# Nanobody mutants against a RelE/ParE family toxin

The target is a type II toxin-antitoxin system RelE/ParE family toxin from Thalassolituus.

Target sequence: MNGFRVSNAAMNDLRGVAACTERTWGGQQRRDYLRRIDETFHFLANNPSLGSHCDYIAADLRKYPCGSHVIYYELDATGIFVVRVLHREMDVSAEIG

Starting nanobody (VHH), numbered sequentially along the chain: EVQLVESGGGLVQAGESLRLSCAASGSMSGLLYMGWYRQPPGKQREGVAAISRGGSTMYAESVKGRFAISKANAKNTVYLQMNSLRPEDTAVYYCKVLKIRDDYWGQGTQVTVSS

Predicted complex (target, then binder):
């Protein structure tokens, strides 16, 4: 069964995404956006080669877009390991983690 | 582990310049960005500028054209040149290193711009 694990850094990223989304658009949009991200983790766990290579950052690292964010992940024995969830622009004005 | 030391803050008058430095020690493996955030009095911390490992720069709209971020790779140091300073730039400025697996923050340096 393919699944995913989420790093501590990515969990902190997700907490920041949740706080920002709720502050900007309210609790329902927060829930919907976080659900979309979770669904994308499941999708990547079953399709791990779809993300683009990011070898210049770290060997075997991949990235895949989701909304305003980019999911960085690696393949592992259980499926994928989500390393970071960062804003698409890496926007300095955004409150990330 | 990465440790960050900011320097270069101080008290200046509006219109003057300051240059902040942030020296990083430790492993820079997995580095994505180095940058600056600031926390104005009574406000939330906000992003100011960042520079990627490859040299691409990003700026908050409020500082574009006045601030310039740069780096010295051999020293693992990032700089923020702050020109045409305004009283609203008064804040504690924090260096941040974003690595693929962790974030690191400096202790902050105070910048005060008097009118």
């Amino acid at each position: 069964m393919n699944g995913f694990r989420v790093s501590n850094a990515a969990m902190n990223d997700l907490r920041g995404v949740a706080a920002c989304t709720e502050r900007t658009w309210g609790g329902q949009q927060r829930r919907d956006y976080l659900r979309r991200i979770d669904e994308t983790f499941h999708f990547l766990a079953n399709n791990p080669s779809l993300g683009s290579h990011c070898d210049y950052i770290a060997a075997d690292l991949r990235k895949y877009p989701c909304g305003s964010h980019v999911i960085y992940y690696e393949l592992d024995a259980t499926g994928i390991f989500v390393v970071r969830v960062l804003h698409r622009e890496m926007d300095v004005s955004a409150e990330i983690g | 582990e990465v440790q960050l030391v900011e320097s270069g803050g101080g008290l200046v008058q509006a219109g003057e310049s300051l240059r902040l430095s942030c020296a990083a020690s430790g492993s820079m493996s997995g580095l994505l960005y180095m940058g600056w955030y600031r926390q104005p009095p009574g406000k939330q911390r906000e992003g100011v500028a960042a520079i990627s490992r490859g040299g691409s720069t990003m700026y908050a709209e409020s500082v574009k054209g006045r601030f310039a971020i740069s780096k010295a790779n051999a020293k693992n140091t990032v700089y923020l040149q702050m020109n045409s300073l305004r009283p609203e730039d008064t804040a504690v400025y924090y260096c941040k290193v974003l690595k693929i697996r962790d974030d690191y923050w400096g202790q902050g340096t105070q910048v005060t711009v008097s009118s």

All structures and binding outcomes here are computational predictions, and none has been measured experimentally.

## R101L

Arg101, in the nanobody's CDR3, forms a salt bridge with Glu74 on a strand of the toxin. Replacing it with leucine makes predicted affinity fall sharply relative to the starting design, which remains the current lead. The mutant cannot be placed reliably on the target. Leucine lacks arginine's long reach and charged guanidinium group, and probably leaves the Glu74 carboxylate without a suitable partner.

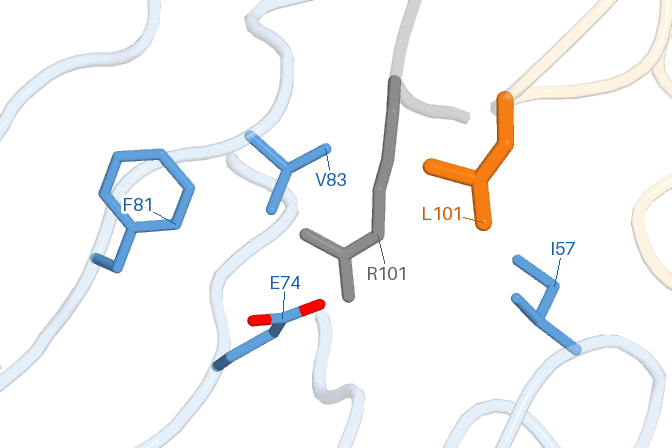
R101L is shown near target Ile57, Glu74, Phe81 and Val83, with the old side chain gray, the new one orange and target residues blue. The close-ups each come from a single predicted structure, whose polar contacts are dashed; the discussion ignores those that don't recur across predictions.

## I100Y

This mutation puts tyrosine in place of CDR3 Ile100, which nestles among the toxin's Ile57, Leu61, Tyr72, Val83 and Arg84. The mutant scores far below the current lead and is set aside. No dependable binding mode emerges. A largely hydrophobic pocket that accommodates a compact, branched side chain may have no room for an aromatic ring and its polar hydroxyl.

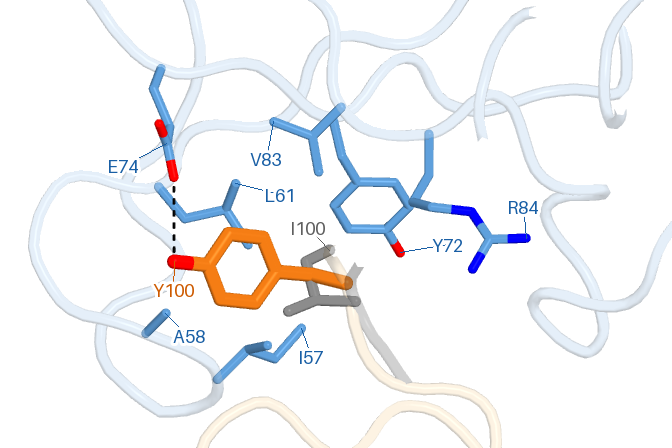
I100Y is shown with target Ile57, Leu61, Tyr72, Val83 and Arg84.

## S56K

Ser56 in CDR2, which makes no persistent contact with the toxin, becomes lysine. Predicted affinity rises, and the S56K mutant becomes the current lead.

Lys56 hydrogen-bonds to the backbone of target Glu89, and the nanobody settles into a shifted position. Its Tyr33 now rests against target Val92, and its Ser52 hydrogen-bonds to target Glu95. In exchange, nanobody Arg53 and Met58 give up their packing with target Tyr56 and Met90, respectively. Lysine's length probably lets it reach a partner that serine cannot, and its positive charge may suit this acidic helical region. The gain could also owe something to the rearranged contacts.

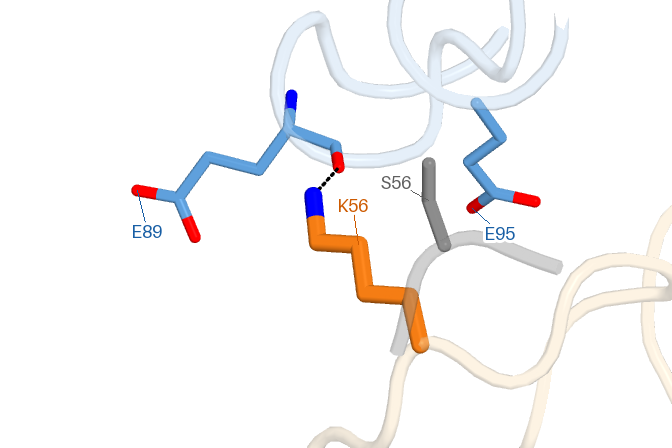
S56K is shown with target Glu89 and Glu95.

## R101K

Lysine replaces CDR3 Arg101, the salt-bridge partner of target Glu74. This mutant is expected to be a much weaker binder than the current lead, so arginine stays.

Lys101 still pairs with Glu74, but the nanobody moves. The hydrogen bonds from its Ser52 and Lys56 disappear, while Ser52 and Met58 come to lie against target Met90. An unfavorable approach between nanobody Asp103 and target Asp13 is relieved, without rescuing the mutant. Positive charge alone thus seems insufficient at position 101. Arginine's longer reach and broad, flat guanidinium group may hold CDR3 in a geometry compatible with the CDR2 contacts.

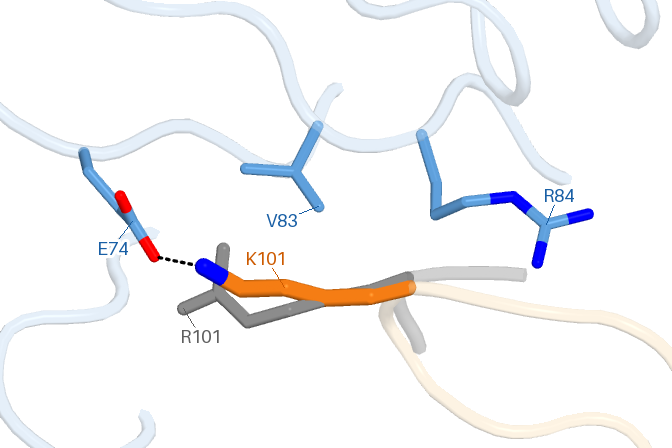
R101K is shown with target Glu74, Val83 and Arg84.

## L32G

In CDR1, Leu32 leans on Ile57 in a loop of the toxin. Changing it to glycine removes the side chain, and predicted affinity falls steeply, leaving the current lead in place.

Gly32 only grazes target Asp91, Val92 and Ser93 in an altered pose. Nanobody Leu98 picks up packing with target Arg84, but Tyr33 leaves target Val92, and the Ser52 and Lys56 hydrogen bonds break. Leucine's hydrophobic bulk likely braces the nanobody against Ile57 and helps set the orientation on which these other contacts depend.

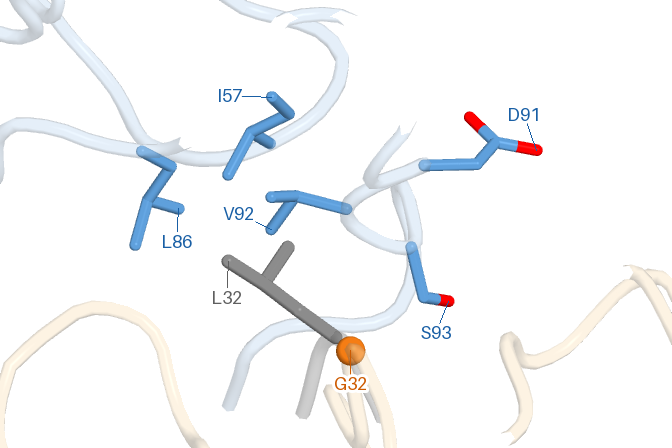
L32G is shown with target Ile57, Asp91, Val92 and Ser93.

## G30D

Gly30 of CDR1 lies at the edge of the interface, just brushing target Ile57. With aspartate here, the mutant scores below the current lead and is not retained.

Asp30 has similarly slight contact with Ile57. The pose changes, bringing nanobody Met58 against target Glu89 and Met90 and breaking the bond between nanobody Ser52 and target Glu95. The local contacts do not explain the decline, although the loop may depend on glycine's backbone freedom.

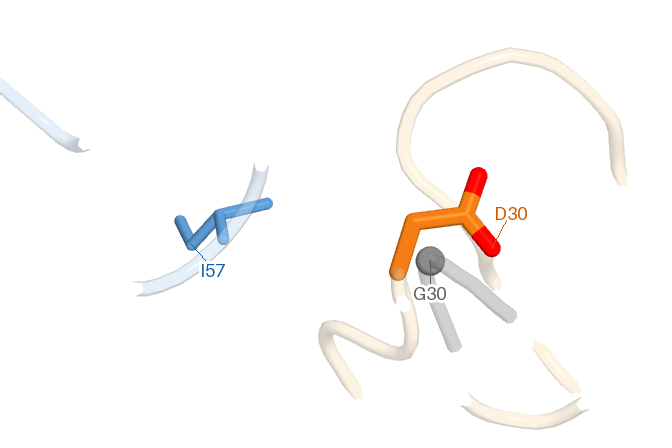
G30D is shown beside target Ile57.

## R53I

CDR2 Arg53, which hydrogen-bonds to the backbone of target Tyr56, is exchanged for isoleucine. The mutant is expected to be a stronger binder and takes over as the current lead, carrying both S56K and R53I.

Ile53 sits against Val92 and Ile96, two hydrophobic helical residues of the toxin. Covering this nonpolar patch with a branched aliphatic side chain probably yields more than a hydrogen bond made by a long, flexible arginine, which must compete with water for its partner.

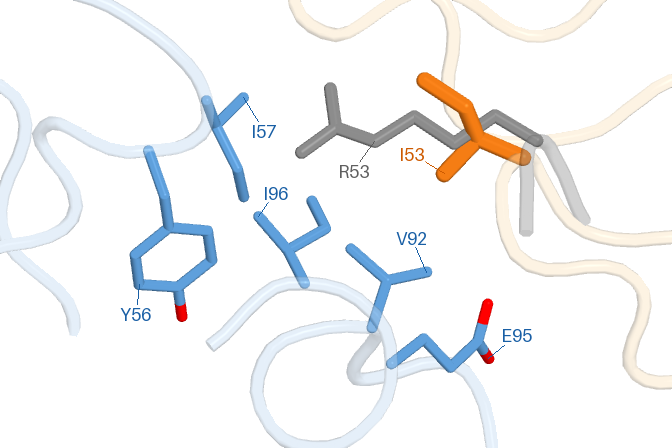
R53I is shown with target Tyr56, Val92 and Ile96.

## R101F

Phenylalanine is substituted for CDR3 Arg101, which pairs with target Glu74. A large fall in predicted affinity follows, and the current lead is unchanged. The model finds no convincing arrangement for this complex. The ring is flat like a guanidinium group but has neither its charge nor its hydrogen-bond donors. Together with the leucine and lysine mutants, this suggests that the site needs arginine's combination of charge and shape.

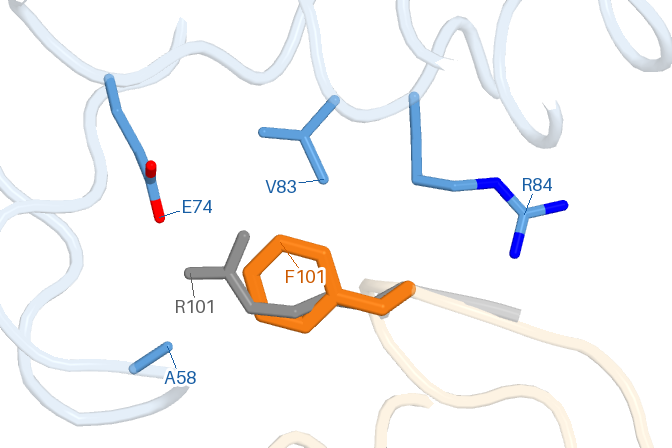
R101F is shown with target Ala58, Glu74, Val83 and Arg84.

## D103Q

Asp103 in CDR3 forms a salt bridge with Arg84 on a toxin strand. Its glutamine mutant scores far below the current lead and is dropped. How this nanobody would sit on the target is left uncertain. Glutamine can hydrogen-bond but is neutral and longer than aspartate, so losing the charge pair with Arg84 is the likely cause.

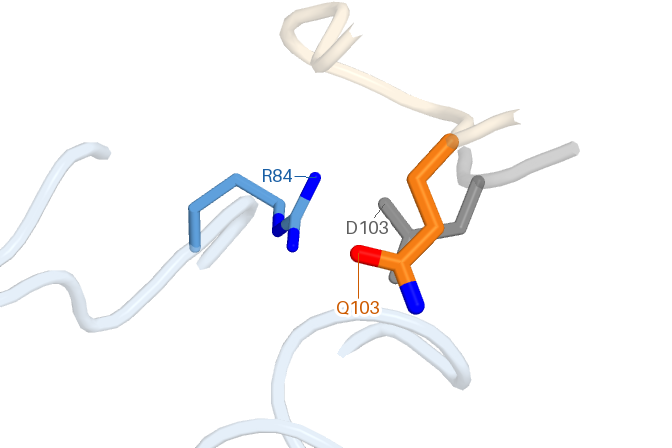
D103Q is shown beside target Arg84.

## S29A

Alanine replaces Ser29, a CDR1 residue with no lasting target contact. Predicted affinity is essentially unchanged, and the current lead keeps serine. Ala29 also stays clear of the toxin, so the hydroxyl appears to contribute little to the interface.

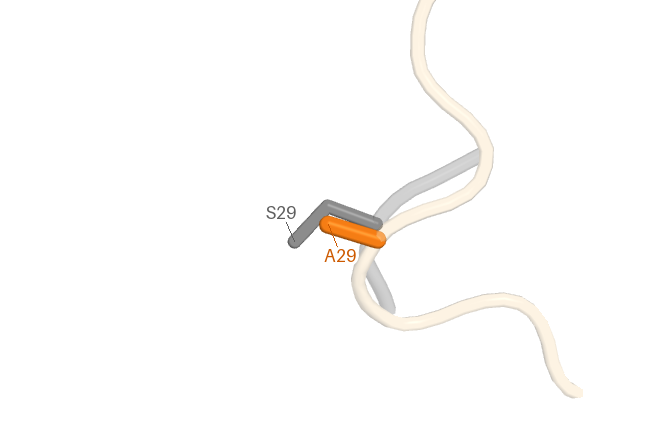
S29A is shown with no target residue close enough to be drawn.

## L32A

CDR1 Leu32, which contacts target Ile57, is shortened to alanine. The result is expected to be a far weaker binder and does not displace the current lead. No well-defined complex is predicted. As with glycine, the side chain is presumably too short to support Ile57. Because alanine is less flexible than glycine, the shared outcome points to missing hydrophobic bulk more than to a loosened backbone.

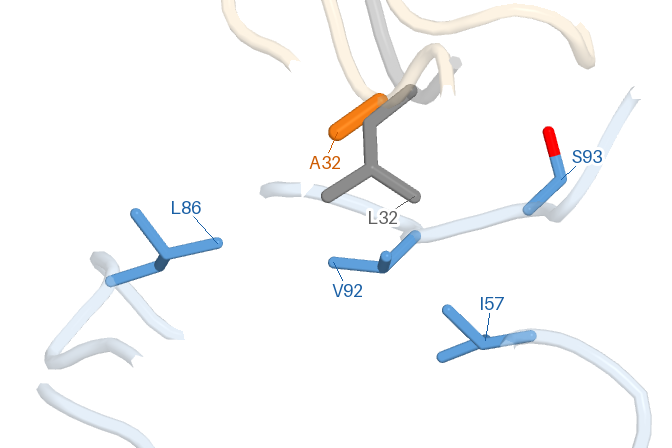
L32A is shown with target Ile57, Leu86, Val92 and Ser93.

## S52P

Ser52 in CDR2 donates a hydrogen bond to target Glu95. With proline at this position, predicted affinity falls markedly, and the mutation is discarded. The nanobody's placement becomes unreliable. Proline cannot supply serine's hydroxyl, and its ring constrains the backbone, which may distort the loop carrying Ile53 and Lys56.

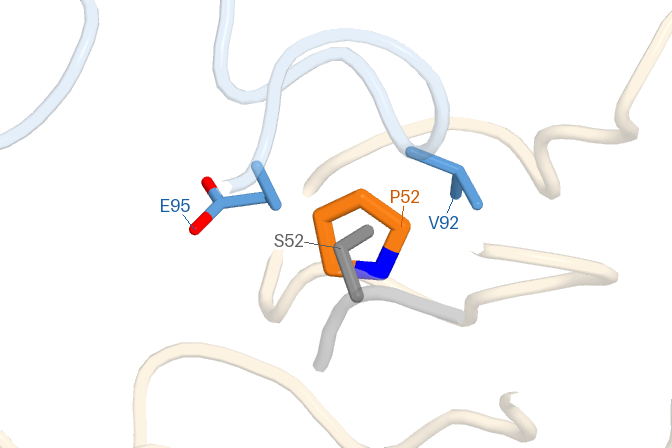
S52P is shown with target Val92 and Glu95.

## S52K

Here lysine takes the place of CDR2 Ser52, the hydrogen-bond partner of target Glu95. The mutant scores far below the current lead, which retains serine.

Despite its positive charge, Lys52 does not pair with Glu95. It lies against target Met90 in a shifted pose, as does nanobody Met58. Nanobody Tyr33 loses both its hydrogen bond to the target's Met90 backbone and its packing with Val92, and the backbone of nanobody Gly54 no longer bonds to target Glu95. The long side chain probably crowds a site where serine allows close approach.

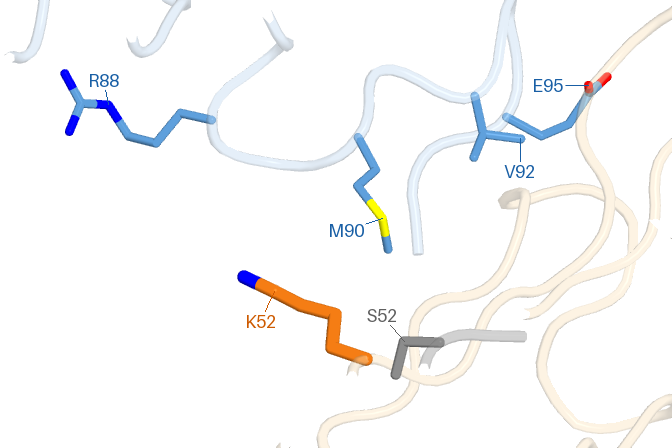
S52K is shown with target Arg88, Met90, Val92 and Glu95.

## G55N

Gly55 in CDR2, which has only marginal contact with target Glu95, is changed to asparagine. This mutant scores about level with the current lead and is not carried forward. Asn55 likewise only skims Glu95. Asparagine often tolerates the turn conformations favored by glycine, which may explain why it is accommodated without adding anything.

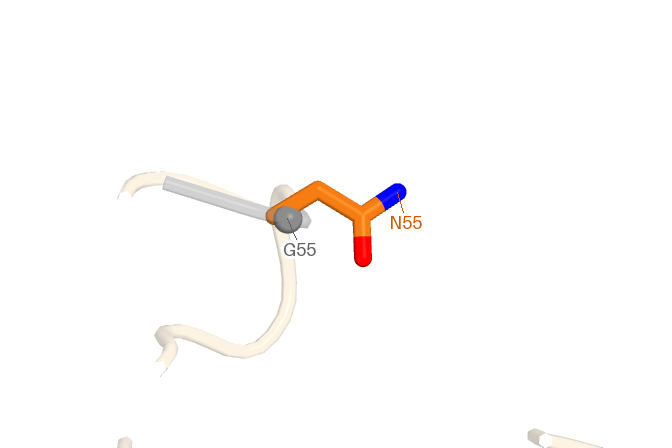
G55N is shown with no target residue near enough to be included.

## K56Y

Tyrosine replaces CDR2 Lys56, which hydrogen-bonds to the backbone of target Glu89. Predicted affinity falls substantially, so lysine is kept. The mutant has no trustworthy docked structure. Like the original serine, tyrosine offers a hydroxyl but no flexible, positively charged arm, and its rigid ring may also be hard to fit beside Glu89.

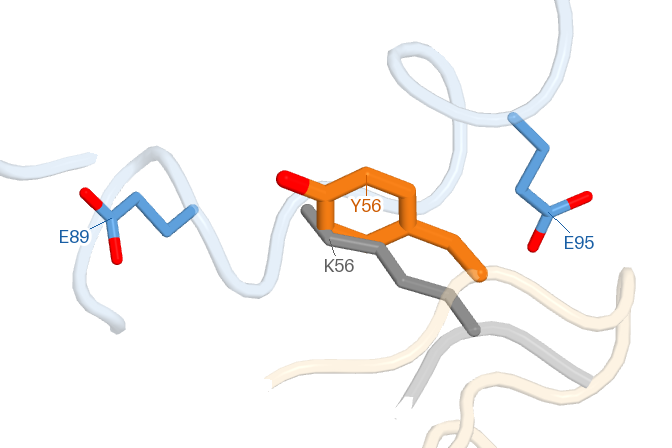
K56Y is shown with target Glu89 and Glu95.

## S52Y

CDR2 Ser52, with its hydrogen bond to target Glu95, is mutated to tyrosine. The mutant is expected to be a much weaker binder than the current lead and is not adopted.

Tyr52 packs against target Met90 and hydrogen-bonds to its backbone. Meanwhile, nanobody Tyr33 loses its own bond to that backbone and its contact with target Val92, and nanobody Gly54 loses its bond to target Glu95. The new residue appears to gain contacts at its neighbors' expense. Proline, lysine and tyrosine together suggest that this position needs a small hydrogen-bond donor.

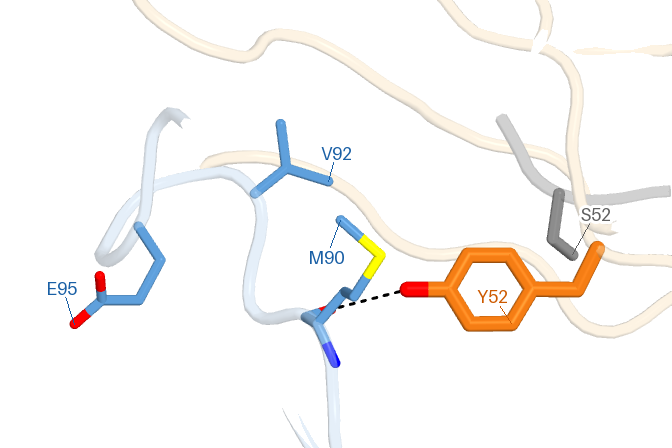
S52Y is shown with target Met90, Val92 and Glu95.

## Final design

The best design combines R53I and S56K. Its predicted affinity is far above that of the starting nanobody, and its interface is modelled with moderate confidence.

Final sequence: EVQLVESGGGLVQAGESLRLSCAASGSMSGLLYMGWYRQPPGKQREGVAAISIGGKTMYAESVKGRFAISKANAKNTVYLQMNSLRPEDTAVYYCKVLKIRDDYWGQGTQVTVSS

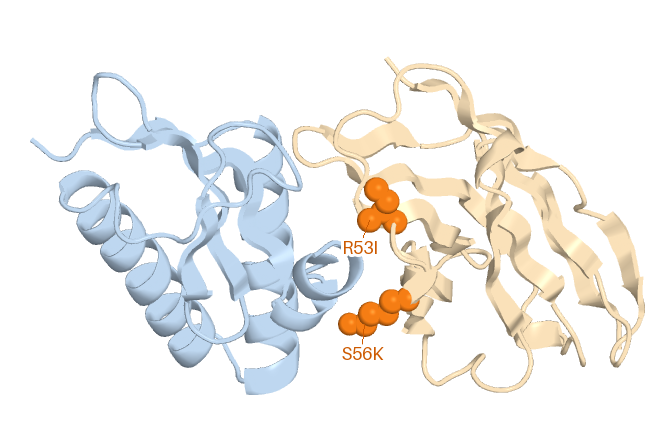
The whole final complex is shown with the target pale blue, the nanobody pale orange and the side chains that differ from the start as orange spheres.

## What the predictions favor

Against the toxin's strands, the predictions favor a CDR3 with a compact hydrophobe and two charge pairs. Nanobody Ile100 fills the pocket lined by target Ile57, Leu61, Tyr72, Val83 and Arg84, while Arg101 pairs with target Glu74 and Asp103 with target Arg84. Nanobody Leu98 packs with target Leu86, and the Lys99 backbone bonds to target Arg84, though neither position is tested by mutation. In CDR1, position 32 needs leucine-like bulk against target Ile57.

Along the toxin's helical region from Glu89 to Ile96, the preferred CDR2 has a small donor at position 52 for target Glu95, a branched hydrophobe at 53 for target Val92 and Ile96, and lysine at 56 to reach the target's Glu89 backbone. These residues should leave room for nanobody Tyr33 to meet target Met90 and Val92, and for Gly54 to bond to target Glu95.

The nanobody's positions 29 and 55 tolerate the modest changes tried, with no predicted gain. The predictions argue against shrinking Leu32, placing aspartate at 30, proline or a large residue at 52, or tyrosine at 56 or 100. They also disfavor neutralizing Asp103 and replacing Arg101, even with lysine.